# Reading an Antibody Interface: A PqqD Family Protein from Streptomyces

The target is a PqqD family protein from Streptomyces, and the sequence shown may be one domain of it. PqqD proteins are best known for their part in making the redox cofactor PQQ.

Target: MGAKIQRSFDVRTDVATGSVLLVKGLDAYELDGVGAKVWTLCDGSNDVDQIADIVSSEYQVDRGVVLNDVTAFVASMLKAGLLEG

The binder is an antibody Fv, a heavy chain (HC) paired with a light chain (LC). Binder residues carry an HC or LC label, and each chain is numbered sequentially.

Starting design: VH: EVQLQESGPSLVKPSQTLSLTCSVTGDSLFGNYWSWIRKFPGNKLEYMGYIEVDGNAIYHPSLKSRISITRDTSKNQYYLQLNSVTTEDTATYYCARFTLEYWGQGTSVTVSS VL: DIVLTQSPATLSVTPGDSVSLSCRASQSVGNKFHWYQQKSHESPRLLIKYTKYRASGIPSRFSGSGSGTDFTLSINSVETEDFGMYFCQQHNSWPFTFGGGTKLEIK

Backbone model:
């Protein structure tokens, strides 16, 4: 049972066609595809393993591959201050 | 760093099929959307279409009858096929990430007899 | 399709001048509006995303503003490396469309 991953309170999310825009202060980040899906799952309800389960099931991709990618993605977003966990 | 590189013929005859490959390095094709853009003589840019994570492709309505965008995630490549070309398809073709922050170098394609 | 009209078609300036490039959309695109630079024999380079946010590595002399249908790219104190083509783009409605470009050239 790992830490639940949550979007930082000071990050605003704007939805666009095929992507989401993340705004923190003067910085903007854009996500598409699986990154955008992972972002929506970072709502305080899921740890990294649970996110990997949901993504691997939805996209029918090997869980081990997804877990590695989600772990790296979440780590980079935590370092950037976009996520908390 | 994400890098994209187009490859394919520089000259295609009218009525033939234009086939281009985009090779992606520094990131996985899986998980992202990937696009084809072309620039005509006279600096007009056209967003031709893109391919989504599930392999579904979205096409510009004017091209829908003759365009195909596909991918091979094992090779980290995606492809453009444009059927029944005319001289009006002469352009520089770019592959790019859907959000357009990463572009290939572009490949010049001339359609001429 | 949403038509983007850029003006002027050409701007002739001396390095050190400040300039504004205009782009008008045929209908509202909200803030889903982007600016690109393209120099001769190069690929387009993203400058400003979502109206006002500079892309990574873009100097602070570039700024964007506007909303809805009227958008502006501003360059304070043009440098010699800034000459080239500038394109606007909307990402609000498929098909996504580009403006016809503004050429920034040395006077």
């Amino acid at each position: 049972m790992g830490a639940k991953i949550q979007r930082s309170f000071d990050v605003r999310t704007d939805v666009a066609t095929g992507s989401v825009l993340l705004v923190k202060g003067l910085d903007a980040y854009e996500l598409d595809g699986v990154g955008a899906k992972v972002w929506t799952l970072c709502d305080g309800s899921n740890d990294v393993d649970q996110i990997a389960d949901i993504v691997s099931s939805e996209y029918q991709v090997d869980r081990g591959v997804v877990l590695n990618d989600v772990t790296a993605f979440v780590a980079s977003m935590l370092k950037a201050g976009l996520l908390e966990g | 760093e994400v890098q994209l590189q187009e490859s394919g013929p520089s000259l295609v005859k009218p009525s033939q099929t234009l086939s281009l490959t985009c090779s992606v390095t520094g990131d996985s094709l899986f998980g992202n959307y990937w696009s084809w853009i072309r620039k005509f003589p006279g600096n007009k840019l056209e967003y031709m279409g893109y391919i989504e994570v599930d392999g579904n492709a979205i096409y510009h309505p004017s091209l829908k009858s003759r365009i195909s965008i596909t991918r091979d995630t094992s090779k980290n490549q995606y492809y453009l096929q444009l059927n029944s070309v005319t001289t009006e398809d002469t352009a520089t073709y770019y592959c790019a990430r859907f959000t357009l922050e990463y572009w290939g170098q572009g490949t010049s394609v001339t359609v001429s007899s | 399709d949403i038509v983007l009209t850029q003006s002027p078609a050409t701007l002739s300036v001396t390095p050190g001048d400040s300039v504004s490039l205009s782009c008008r959309a045929s209908q509202s695109v909200g803030n889903k509006f982007h600016w690109y630079q393209q120099k001769s024999h190069e690929s387009p380079r993203l400058l400003i995303k979502y109206t006002k946010y500079r892309a990574s590595g873009i100097p602070s002399r570039f700024s964007g503003s506007g909303s809805g249908t009227d958008f502006t790219l501003s360059i304070n104190s043009v440098e010699t490396e800034d000459f080239g083509m500038y394109f606007c783009q909307q990402h609000n409605s498929w098909p996504f469309t580009f403006g016809g470009g503004t050429k920034l050239e040395i006077k």

The structures here, and every claim about binding, come from computer modelling; nothing has been measured at the bench.

The site combines a strand surface (A16, S19, L21, V23, A28, E30), loop residues (T17, G18, D32, G33, V61) and a helical patch (V34, Y59). In the starting model, the heavy chain covers the helical patch and the D32 loop, while the light chain lies mostly along the strands. Each question below changes the working design, the best one so far. Guess before reading on.

## Heavy-chain CDR1 and CDR2 at the helical patch

What happens when HC N32→Y/V53→E enters the starting design? HC N32, in CDR1, makes only slight contact with target D32. HC V53, in CDR2, rests against target G33, V34 and Y59.

Result: The pair is predicted to weaken binding, so the working design stays as it is. Neither new side chain is placed reliably. A likely factor is the negative charge that glutamate brings to a largely nonpolar patch, but the two replacements are not separated.

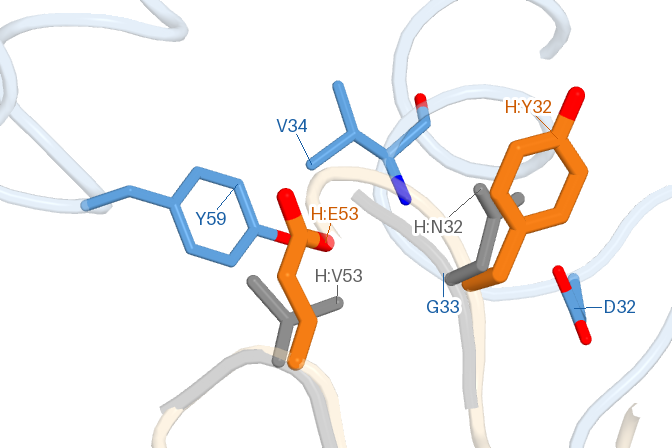
HC N32→Y/V53→E laid onto the earlier design's pose, with old side chains gray, new ones orange, and target D32, G33, V34 and Y59 blue. These views use one predicted model apiece and draw its polar contacts as dashes; some don't hold up in repeat predictions, and the text doesn't count them.

HC G31, also in CDR1, has no side chain to offer; its backbone hydrogen-bonds with the backbone of target V34. What does G31→M do?

Result: This replacement is predicted to be strongly advantageous and becomes the working design. The V34 backbone bond remains, another forms with G35, and the methionine lies against target V34, D69 and F73. Nearby, HC S28 gains a hydrogen bond to D69 and HC F30 reaches V55 and V66, while the salt bridge from HC R97 to target D32 disappears. The gain probably reflects new nonpolar contact where glycine had none.

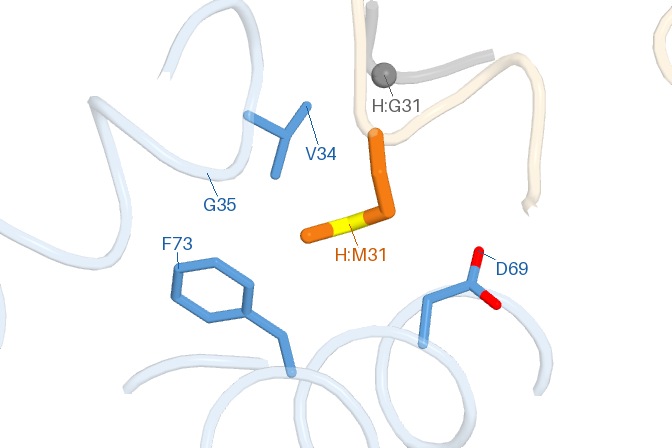
HC G31→M, with target V34, G35, D69 and F73.

## Light-chain CDR2 on the strands, and the heavy chain again

LC Y53, in CDR2, lays its ring against target V23 and A28. How does the working design fare with Y53→A?

Result: Binding is predicted to weaken greatly, and the variant is dropped. Alanine only grazes target L26 and A28. The small side chain is probably too short to replace the ring's contact.

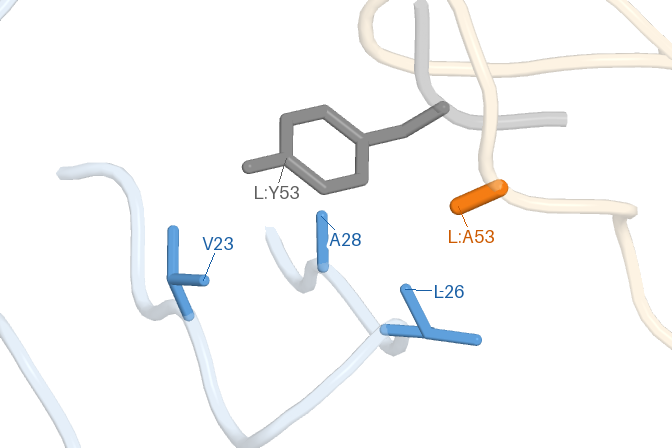
LC Y53→A, with target V23, L26 and A28.

Now take HC V53→M/F98→E. V53 still touches target G33, V34 and Y59, and F98, in CDR3, covers target G18 and D32. Is the pair an improvement?

Result: It is expected to hurt badly, and the working design is unchanged. The model gives no dependable position for either new side chain. Glutamate near the acidic D32 is a plausible source of repulsion, though the methionine's share is unknown.

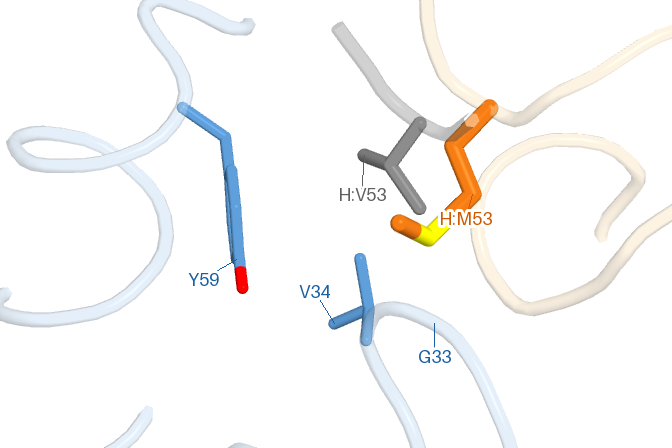
HC V53→M, with target G33, V34 and Y59.

Next comes HC S28→T/F30→Y, both in CDR1. S28 hydrogen-bonds to target D69, while F30 sits among V34, V55, Y59, V61 and V66. Does keeping similar side chains preserve binding?

Result: No, the pair is predicted to be damaging and is not kept. T28 has only slight contact with D69. Y30 takes up a hydrogen bond to D69 and touches V34, V61, V65 and V66, but loses V55 and Y59. HC M31 also loses its G35 bond and its contact with F73. Tyrosine's added polarity may suit this nonpolar pocket less well, but the cost cannot be assigned to either replacement.

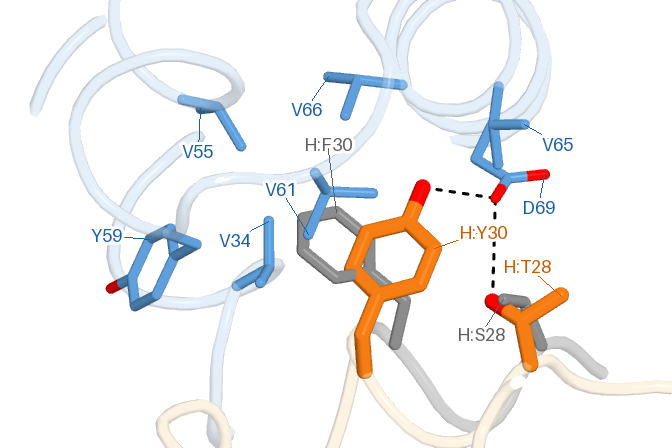
HC S28→T/F30→Y, with target V34, V55, Y59, V61, V65, V66 and D69.

## CDR3 of both chains, with the strand-facing loops

HC T99, in CDR3, rests against target E30. What follows from the small change T99→S?

Result: Binding is predicted to weaken greatly, so the working design stands. Serine still touches E30 and even gains a hydrogen bond to it, while LC K32 loses a salt bridge to target D14. These contacts do not explain so large a drop.

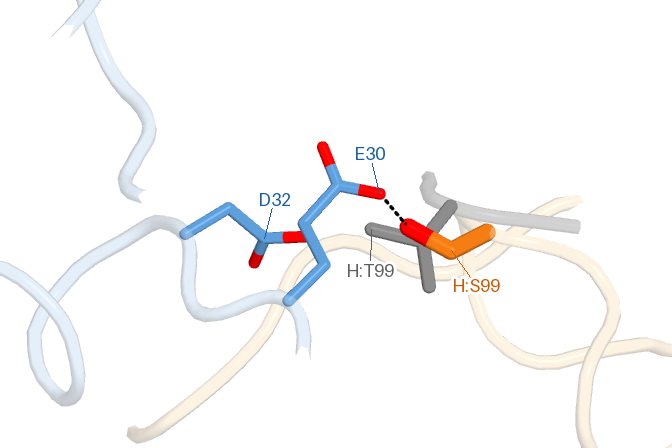
HC T99→S, with target E30 and D32.

Consider HC F98→Y together with LC N92→G. F98 covers target G18 and D32; N92, in LC CDR3, uses its backbone to hydrogen-bond to target T17. Is the combination tolerated?

Result: It is expected to hurt, and it is set aside. Y98 keeps D32 but loses G18, and G92 has no steady contact with the target. HC R97 regains its salt bridge to D32 and HC T99 also meets D32, but LC K32 loses D14, LC Y50 loses A16 and LC F96 loses T17. Glycine's flexibility may loosen the light-chain loop, though the pair leaves the cause open.

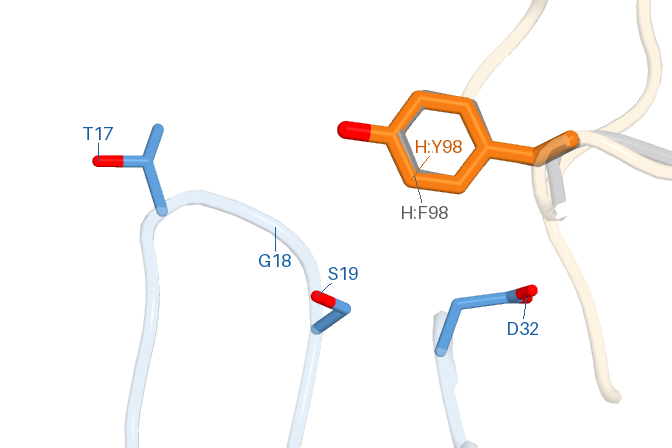
HC F98→Y, with target T17, G18, S19 and D32.

What if LC Y53→F/H91→S is made? Y53 touches target V23 and A28, while the side chain of H91, in CDR3, hydrogen-bonds to the backbone of T17.

Result: The pair is predicted to strengthen binding and becomes the working design. F53 now meets V23, L26, D27 and A28. S91 has only slight contact with T17, and the LC K32 salt bridge to D14 is absent. The less polar ring may suit this surface better, but H91→S could also contribute.

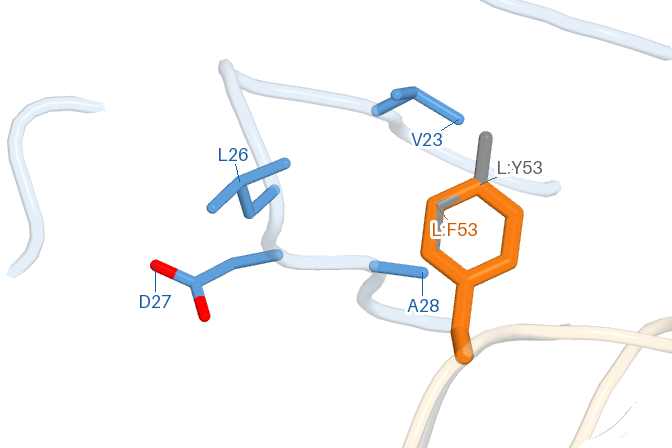
LC Y53→F, with target V23, L26, D27 and A28.

## From the valine pocket to the strand edge

HC F30 remains surrounded by target V34, V55, Y59, V61 and V66. What does F30→N do?

Result: It is predicted to be severely damaging, and the working design is retained. The asparagine has no reliable position in the model. A small polar side chain is probably a poor substitute for an aromatic ring among so many valines.

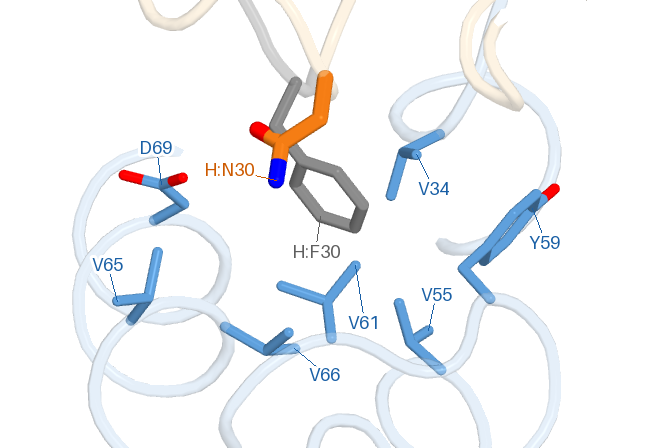
HC F30→N laid onto the earlier design's pose, with target V34, V55, Y59, V61, V65, V66 and D69.

Two CDR3 positions change next: HC T99→D and LC F96→M. T99 touches target E30, and F96 touches target T17. Where does this leave binding?

Result: The pair is expected to hurt and is rejected. D99 still lies against E30, while M96 has no lasting contact with the target. Placing one acid beside another is likely unfavorable, but the loss at LC 96 may matter too.

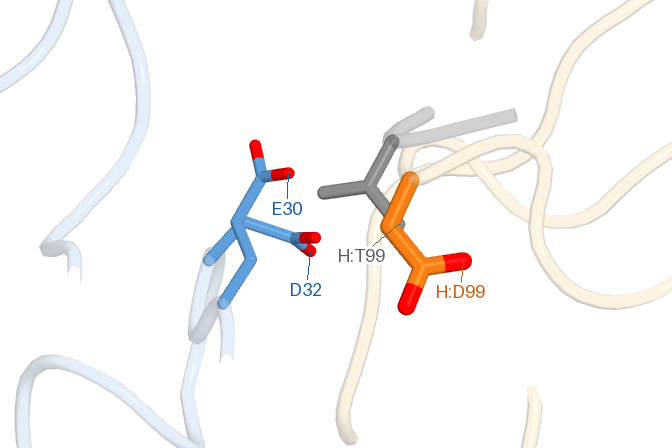
HC T99→D, with target E30 and D32.

LC K32, in CDR1, rests against target A16. Does K32→R, which keeps the positive charge, help?

Result: It is predicted to weaken binding and is not carried forward. On paper the arginine gains: a salt bridge to D14 and a side-chain hydrogen bond to the backbone of V15, with A16 still in contact. LC Y50, however, loses A16. The bulkier side chain may disturb that neighbor.

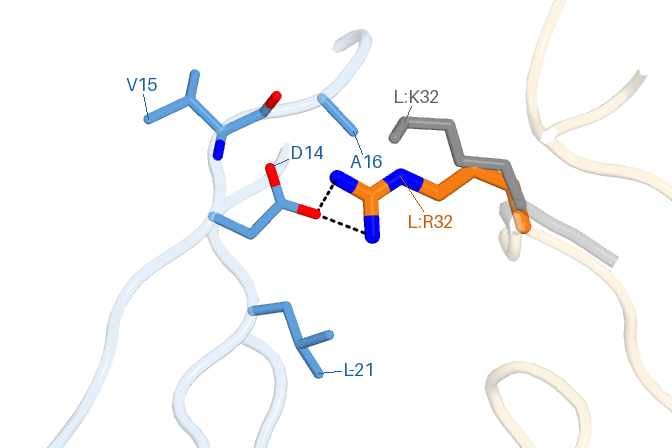
LC K32→R, with target D14, V15, A16 and L21.

Now pair HC Y33→F with LC F96→V. Y33, in CDR1, touches target G18, D32 and G33 and makes a backbone hydrogen bond to D32; F96 touches T17. What is the effect?

Result: Binding is predicted to weaken greatly, leaving the working design in place. F33 keeps the backbone bond and its contact with D32 and G33, but loses G18. V96 has no steady contact, HC F98 loses G18, and the LC N92 backbone bond to T17 breaks. The smaller valine probably reaches T17 less well, but the effects of the two replacements remain tangled.

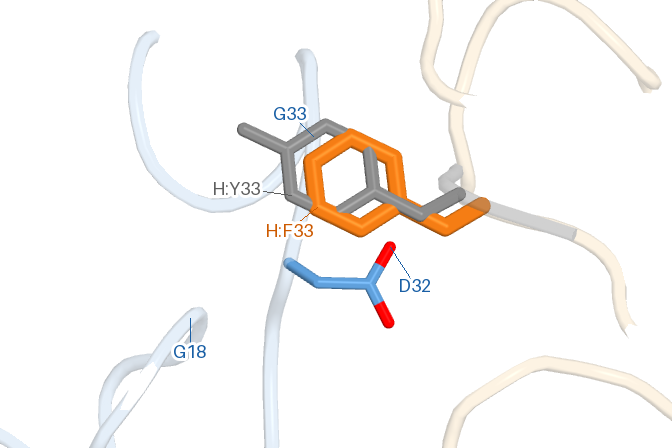
HC Y33→F, with target G18, D32 and G33.

## The acidic residues D32 and D14, and the loops around them

HC N32 makes only slight contact with target D32 and G33. How does N32→H change the outlook?

Result: This replacement is predicted to be advantageous and becomes the working design. H32 hydrogen-bonds to D32 and lies against it. LC N31 gains a hydrogen bond to target D14 and LC K32 a salt bridge to it, whereas HC M31 loses its G35 bond and HC Y33 its side contact with D32. Histidine's ability to pair with an acid is the likely benefit.

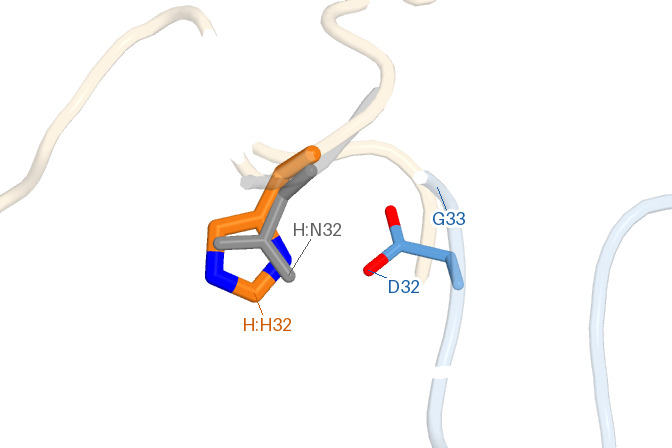
HC N32→H, with target D32 and G33.

LC F53 covers target V23, L26, D27 and A28. What does F53→G cost or gain?

Result: It is expected to hurt badly, so F53 stays. Glycine grazes only L26 and A28, and LC K49 loses both its contact with A28 and its hydrogen bond to the A28 backbone. Removing the whole side chain probably uncovers this surface.

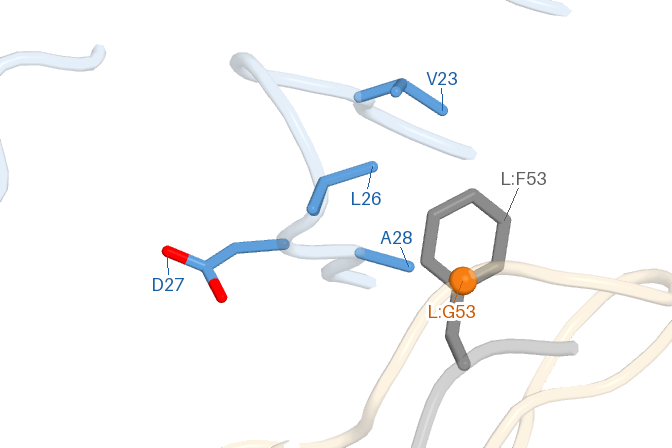
LC F53→G, with target V23, L26, D27 and A28.

HC V53 returns, still touching target G33, V34 and Y59. Does V53→T matter?

Result: It is predicted to be tolerated, with essentially no change, and the working design is kept. Threonine holds V34 and Y59 but loses G33, and LC N31 loses its bond to D14. Threonine's similar size probably explains the even outcome.

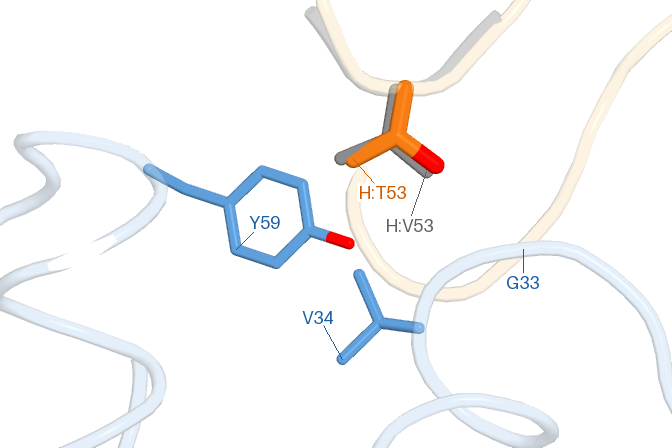
HC V53→T, with target G33, V34 and Y59.

LC K32 now has a salt bridge to target D14 as well as contact with A16. What does K32→Y do?

Result: It is predicted to weaken binding and is dropped. Y32 hydrogen-bonds to D14 and still touches A16, but LC N31 loses D14 and LC Y50 loses A16. Replacing a positive charge with a neutral, bulky ring is a likely drawback.

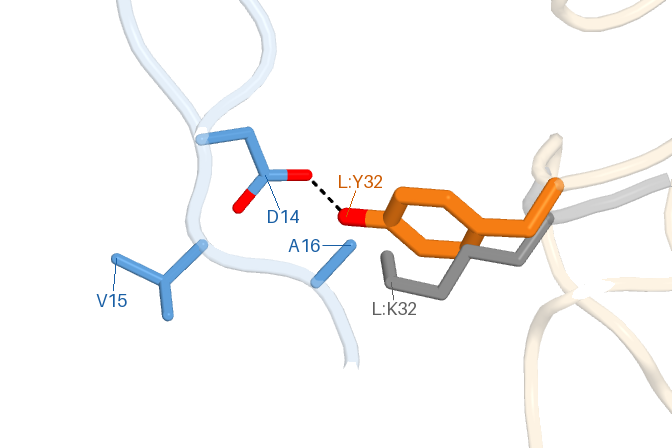
LC K32→Y, with target D14, V15 and A16.

LC N92 meets target T17 through a backbone hydrogen bond. Is N92→D disruptive?

Result: It is predicted to be tolerated, about level with the working design, which does not change. The backbone bond to T17 persists, while LC N31 loses D14. Because the contact uses the backbone, the side chain probably matters less.

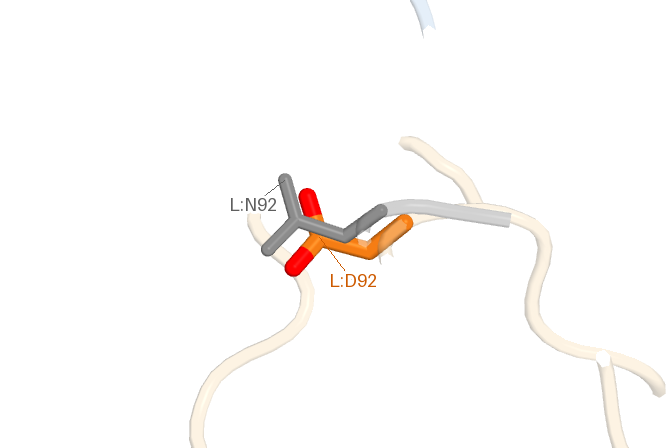
LC N92→D, with no target residue close enough to be drawn.

HC Y33 touches target G18 and G33 and keeps its backbone hydrogen bond to D32. What becomes of binding with Y33→Q?

Result: Little changes: the replacement is predicted to be tolerated, and the working design remains. The Q33 side chain hydrogen-bonds to the backbone of G18, the backbone bond to D32 survives, and G33 is still touched. LC N31 again loses D14. The new polar contact may make up for the lost ring.

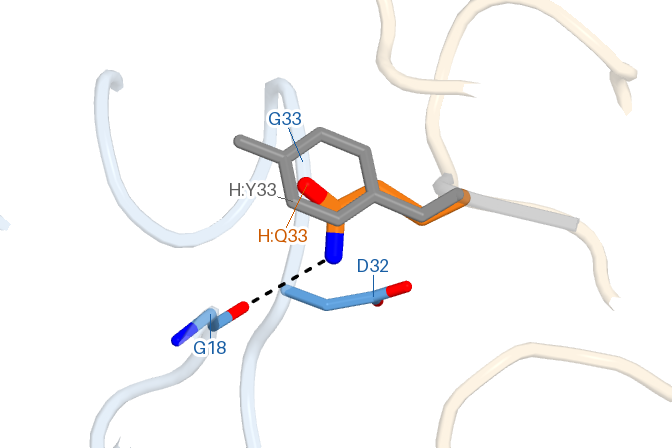
HC Y33→Q, with target G18, D32 and G33.

The best design overall is therefore the one carrying HC G31→M/N32→H and LC Y53→F/H91→S. Its predicted binding is far stronger than that of the starting design.

Final design: VH: EVQLQESGPSLVKPSQTLSLTCSVTGDSLFMHYWSWIRKFPGNKLEYMGYIEVDGNAIYHPSLKSRISITRDTSKNQYYLQLNSVTTEDTATYYCARFTLEYWGQGTSVTVSS VL: DIVLTQSPATLSVTPGDSVSLSCRASQSVGNKFHWYQQKSHESPRLLIKYTKFRASGIPSRFSGSGSGTDFTLSINSVETEDFGMYFCQQSNSWPFTFGGGTKLEIK

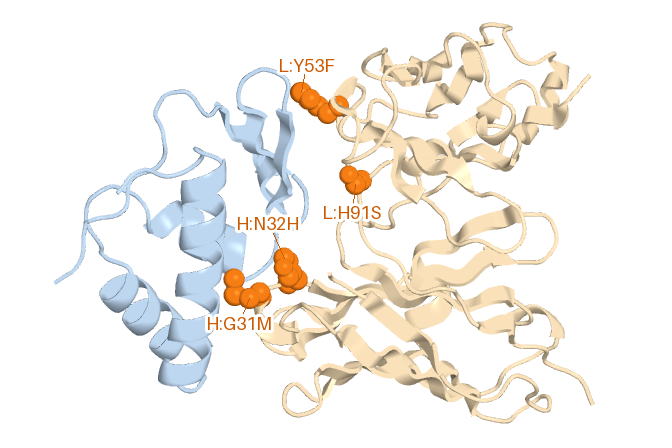
The whole final complex, with the target pale blue, the binder pale orange, and side chains that differ from the start as orange spheres.

## What this target wants from a binder

The predictions favor a nonpolar heavy-chain CDR1 over the helical patch. HC 30 calls for phenylalanine among V34, V55, Y59, V61 and V66: asparagine is strongly damaging, and tyrosine appears only in a harmful pair. At HC 31, methionine adds contact with V34, D69 and F73 and brings a large predicted gain. Beside it, HC 32 benefits from a histidine that can engage D32.

On the strands, LC 53 needs an aromatic ring over V23 and A28. Alanine and glycine both fail badly; phenylalanine arrives with a predicted gain, shared with H91→S. LC 32 favors lysine, since arginine and tyrosine both hurt despite reaching D14.

HC 99 favors threonine near E30, though the contacts do not show why serine costs so much. Phenylalanine at HC 98 and LC 96 is the safer choice, but every alternative there was part of a pair. Other positions have more room: HC 53 accepts threonine, HC 33 glutamine and LC 92 aspartate.

What to avoid is polarity in the valine pocket, loss of the ring at LC 53 and, more tentatively, extra negative charge near E30 and D32. Nor should polar contacts simply be counted: the bond from LC N31 to D14 disappears in three variants that are predicted to hold level, and several variants gain a hydrogen bond or salt bridge yet are expected to bind less well.